User: What is the starting design, and how does it sit on its target?
Target sequence: MQTLIQSTIRHIGAGHPSLPGHFPGHPVVPGVVILDQVAAVAHAHGLGPVEALPQVKFLAPLGPETAFRVEIDPPGHGGRQAFRVLAADGEAPVTFCAGQLITTHDTADA
Starting binder: SPPRRLRINVTFDPGVSLRYLIDQFRDDANLLLDLGPPVRRIVEPEPNGARITLEFESGSILEVLLEREQ

Advisor: The design is a 70-residue minibinder against hydroxymyristoyl-ACP dehydratase from Gammaproteobacteria. All structures and binding changes here are computational predictions, not observations.

The binder's first strand pairs with a target strand, with R7, N9 and T11 making backbone hydrogen bonds to target L53 and V56. Alongside, binder L6 rests on target V50, E51 and A52, while I8 and V10 reach target L35, L53, V56 and F58. The binder's first helix sets Y20 against target F23, Q24 against P30 and G31, F25 and A29 against V32, and L32 against L35 and D36. Binder R4 hydrogen-bonds to the target's V50 backbone, and D13 and E69 form salt bridges with target K57.

User: The first trial mutates the binder's helix, Y20→W/Q24→T. What happens?

Advisor: Predicted binding is reduced. Tryptophan keeps the contact with target F23 and spreads across V28 through G31. Threonine touches target P30 and V32 but loses glutamine's hydrogen bond to the G31 backbone. The added surface brings no net benefit, though either mutation could be responsible.

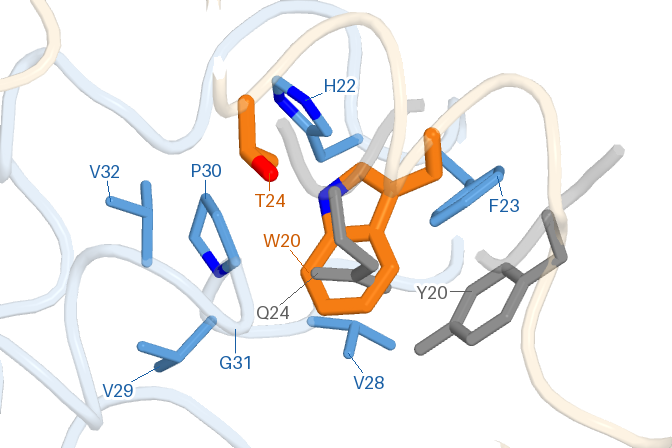
Y20→W/Q24→T near target F23 and V28 through V32, with old side chains gray, new ones orange and target residues blue. Dashes in these pictures mark polar contacts in a single prediction; only those that persist from model to model count as bonds in the text.

User: What about Y20→V/L33→I, in the same helix?

Advisor: This is a poorer predicted binder than the start. Valine still meets target F23, and I33 only grazes target V50, where leucine had no steady contact. A small branched side chain may cover F23 less well or suit the helix less, but the contacts don't settle the cause.

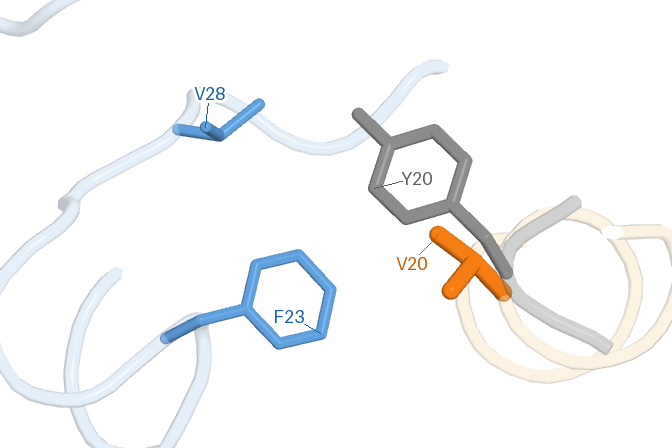
Y20→V with target F23 and V28.

User: And V16→E/L21→V?

Advisor: Predicted binding is improved, and this becomes the current lead. Binder position 16, in a loop, has no steady target contact either way, and shortening helix residue 21 removes a faint touch on target F58. Nearby, binder Q24 leaves target P30, settles against F58 and gains a backbone hydrogen bond with G31. The benefit may therefore come indirectly, from how the helix sits.

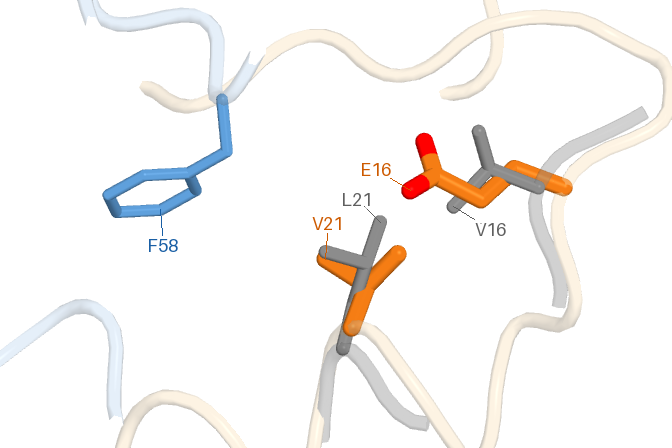
V16→E/L21→V with target F58.

User: On that background, how does R5→N/Q24→M fare?

Advisor: It is predicted to bind more weakly than the current lead. Strand residue 5 only brushes target E51 in either form. Methionine still lies against target G31 and F58, but the hydrogen bonds from position 24 to G31 and V32 disappear. That may contribute, as may losing arginine's positive charge near E51.

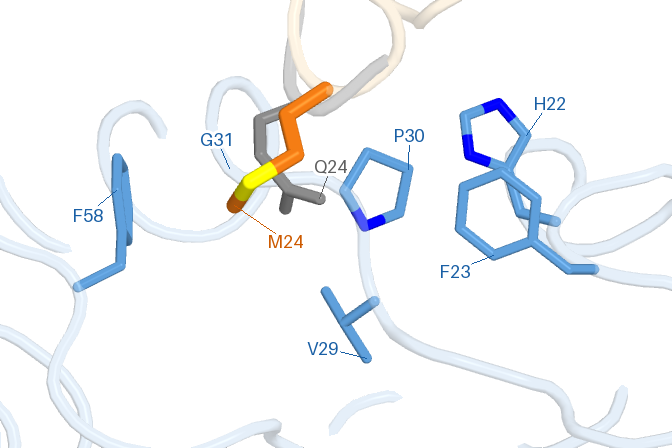
Q24→M with target F23, P30, G31 and F58.

User: What does T11→I/D28→N/D34→G do?

Advisor: Predicted binding is essentially unchanged, so these are not kept. Isoleucine preserves the backbone bond to target V56 and adds packing against Q55 and K57, while binder D13 loses its salt bridge to K57. Helix residue N28 skims target P17, S18 and P20, and loop position 34 stays out of contact. Gains and losses may cancel.

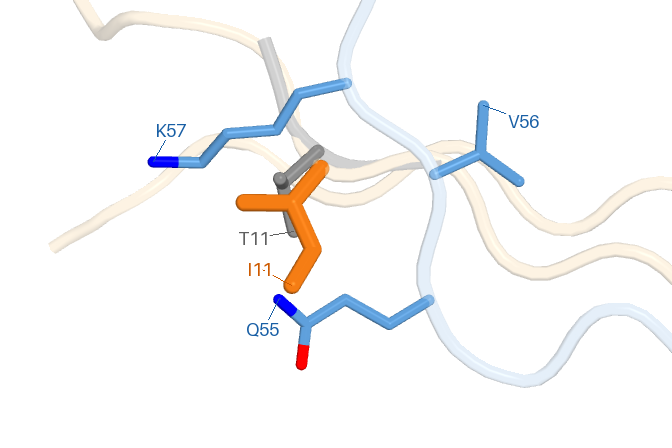
T11→I with target Q55, V56 and K57.

User: And T11→I/D28→N/L62→I?

Advisor: This combination is predicted to bind more tightly and becomes the current lead. I11 again lies against target Q55 and K57, whose long side chains offer it some nonpolar surface, and N28 now meets target V32. The binder shifts, adding backbone bonds from R7 to target E51 and from N9 to Q55. It gives up the D13 salt bridge, V10's contact with target V56 and Q24's backbone bond to G31.

Position 62, in the binder's fourth strand, has no steady target contact. Yet this trial differs from the previous one only in having L62→I in place of D34→G, so residues outside the interface seem to influence the fit.

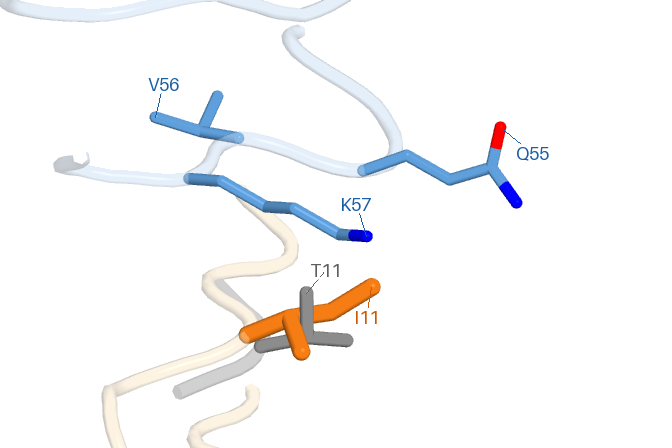
T11→I beside target Q55, V56 and K57.

User: How about I8→M/I11→W on the pairing strand?

Advisor: Predicted binding is sharply reduced. M8 still meets target L53, and W11 keeps isoleucine's partners. Binder V10 regains target V56, but the hydrogen bonds from R4 to target V50 and from N9 to Q55 are lost. The bulky indole or the flexible methionine may disturb the strand's alignment.

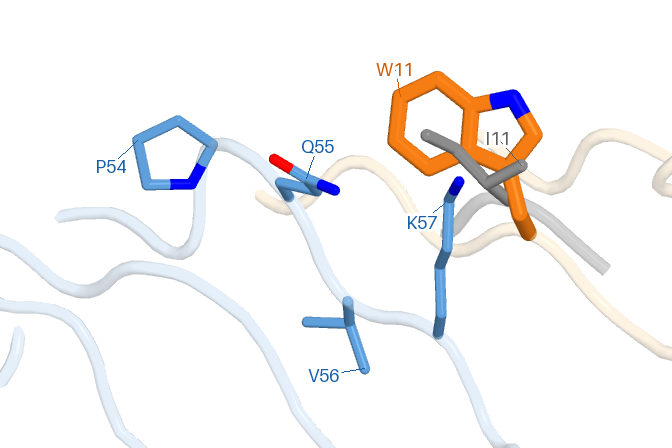
I11→W with target P54 through K57.

User: What comes of Q24→A/L35→E?

Advisor: The pair is predicted to be advantageous, giving a new current lead. Glutamine, which by now only rests on target P30, gives way to an alanine that lightly touches V32. The binder's loop residue 35 has no steady target contact before or after. The contacts don't explain the gain, though alanine favors helices and glutamate may suit a loop facing solvent.

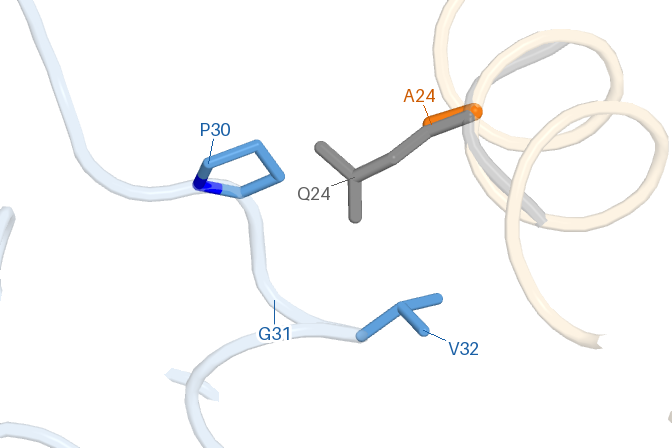
Q24→A with target P30, G31 and V32.

User: How does I11→W/N28→I/E69→Q compare?

Advisor: It is a much poorer predicted binder. W11 retains the contacts with target Q55, V56 and K57, and I28 adds target P30 to V32. Q69 still touches target K57 but, being neutral, cannot form the salt bridge. Both trials with W11 fare badly, which casts suspicion on tryptophan without isolating it.

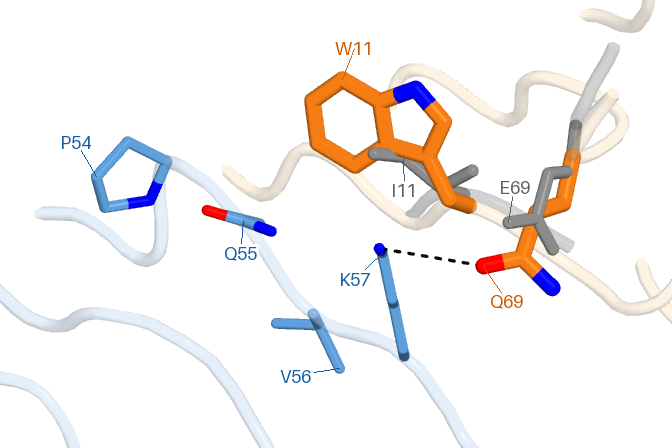
I11→W/E69→Q with target P54 through K57.

User: What about R5→Q/L6→R, early in the strand?

Advisor: These mutations are predicted to be very damaging. Position 5 still only grazes target E51. Where leucine covered target V50, E51 and A52, arginine meets just E51. The binder moves: R4 trades its bond to the V50 backbone for a salt bridge with E51, and N9 and I11 let go of target Q55. Leucine's nonpolar packing may help hold the strand in place.

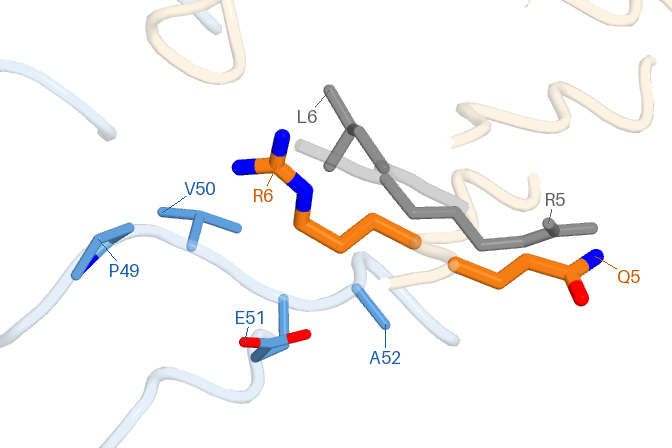
R5→Q/L6→R with target P49 through A52.

User: And L6→R/E69→S?

Advisor: Predicted binding is again greatly reduced. R6 now hydrogen-bonds to the backbone of target V50 and E51, and both R6 and R4 form salt bridges with E51. However, the binder shifts, the backbone bonds from R7 to target E51 and from N9 to Q55 break, and S69 loses target K57. Across both R6 trials, new charge pairs appear to be a poor exchange for leucine's fit.

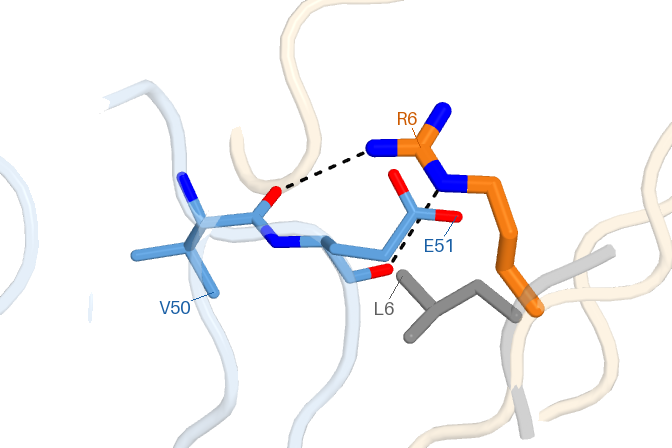
L6→R with target V50 and E51, the old binder laid onto the new pose.

User: What happens with R4→K/L6→F/A29→S?

Advisor: The design is predicted to bind far worse. Phenylalanine keeps leucine's partners and also reaches target L53, but K4 loses arginine's bond to target V50. S29 only brushes target V32 and D36. Binder N28 and L32 come away from V32, and N9 exchanges its bond to target Q55 for one to P54. Strand and helix are both disturbed, so no single mutation can be blamed.

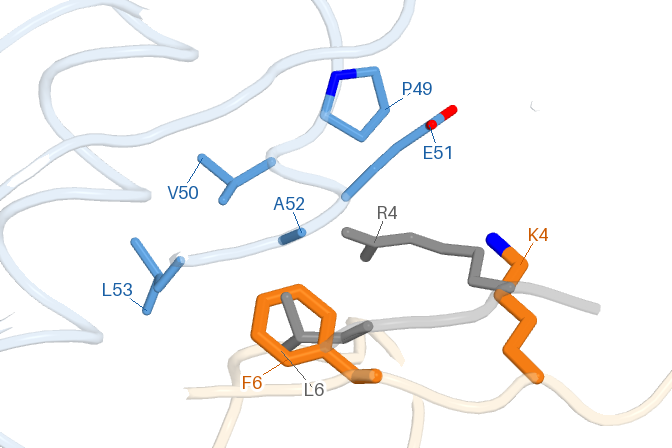
R4→K/L6→F with target P49 through L53.

User: And V10→A/A29→L?

Advisor: Predicted binding is much reduced. Alanine loses valine's packing on target F58 and only skims V56. L29 makes fuller contact with target V32, while binder F25 loses target L35. Shrinking the strand residue may leave a hydrophobic gap, and enlarging the helix residue may crowd its neighbors.

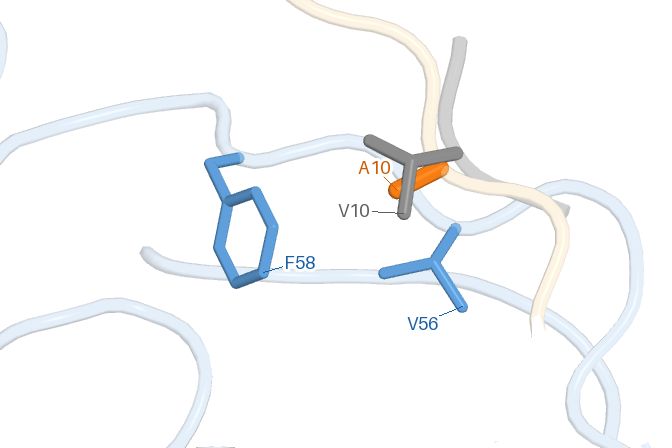
V10→A with target V56 and F58.

User: How does R5→Y/Y20→L/N28→V do?

Advisor: It is predicted to bind more weakly. Y5 has only a glancing contact with target E51, V28 keeps target V32, and L20 scarcely reaches target F23. The N9 bond to target Q55 and the F25 contact with target L35 also go. Looser packing along the helix is a possible cause.

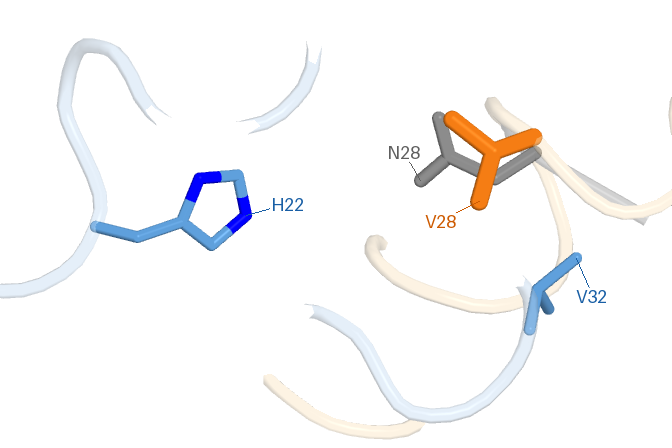
N28→V with target H22 and V32.

User: What about L6→M/F25→I/E69→L?

Advisor: This is a poorer predicted binder. M6 holds only target V50, and L69 loses the salt bridge with target K57. Phenylalanine spanned target V32, L35 and F58, whereas the smaller I25 just grazes V32. Binder Y20 picks up target H22, and N28 moves from V32 to S18 and V33, apparently without making up for those losses.

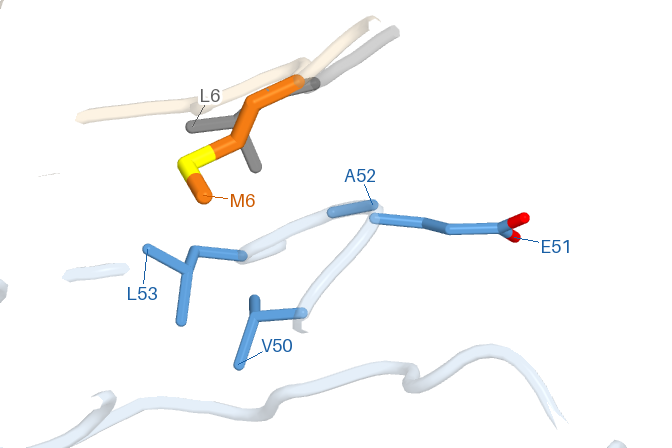
L6→M with target V50 through L53.

User: And I11→P/F25→L?

Advisor: The pair is predicted to be severely damaging. No reliable bound arrangement emerges, so the new contacts are unknown. Proline lacks a backbone NH and fits strands poorly, so it plausibly disrupts pairing with target V56. Leucine may also fail to fill the space phenylalanine occupied against target V32, L35 and F58.

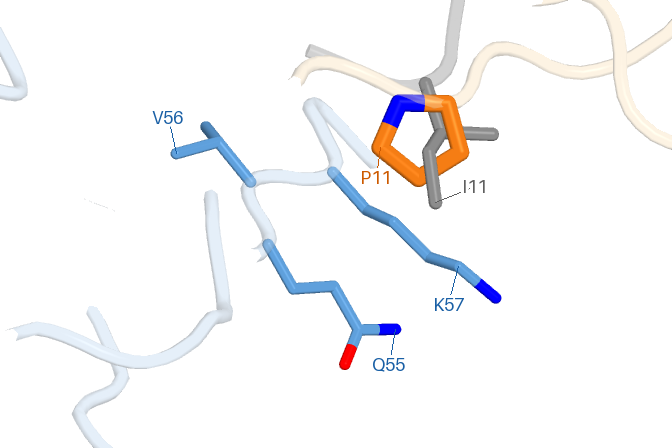
I11→P with target Q55, V56 and K57.

User: What does I8→V/Y20→T do?

Advisor: It is predicted to be tolerated, with binding about the same, and the current lead stays. Valine, branched and suited to strands like isoleucine, keeps target L53. T20 only brushes target F23, and binder F25 loses target L35. Neither contact seems essential, which cautions against blaming earlier setbacks on the loss of Y20 alone.

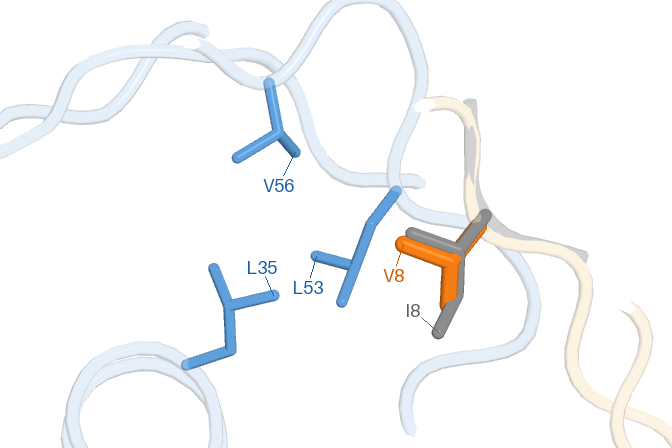
I8→V with target L35, L53 and V56.

User: Which design is best overall?

Advisor: The current lead, carrying T11→I/V16→E/L21→V/Q24→A/D28→N/L35→E/L62→I. It is predicted to bind far better than the start, and its interface is modelled with confidence.
Final binder: SPPRRLRINVIFDPGESLRYVIDAFRDNANLLLDEGPPVRRIVEPEPNGARITLEFESGSIIEVLLEREQ

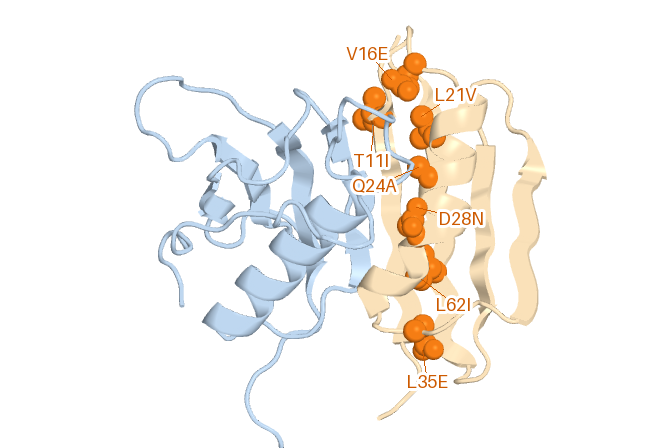
The final complex, with the target pale blue, the binder pale orange and side chains that differ from the start as orange spheres.

User: So what does this target want from a binder?

Advisor: The predictions favor a well-aligned strand, with binder residues 7, 9 and 11 making backbone bonds to target E51, L53, Q55 and V56. Its packing side chains are best nonpolar and moderate in size: leucine at 6 over target V50 through A52, isoleucine or valine at 8 on L53, valine at 10 on F58, and isoleucine at 11 against Q55 and K57.

On the helix, they favor aromatic F25 on the target's V32, L35 and F58 patch, flanked by N28 and L32, with small alanines at 24 and 29. Y20 meets target F23 but appears replaceable in some settings. At the edges, they favor keeping R4 for the target's V50 backbone and E69 for K57.

They disfavor arginine or phenylalanine at 6, alanine at 10, tryptophan or proline at 11, and smaller aliphatic residues at 25. Every trial combines mutations, so these preferences are inferences, but extra contacts repeatedly fail to improve predicted binding when the strand pairing is disturbed.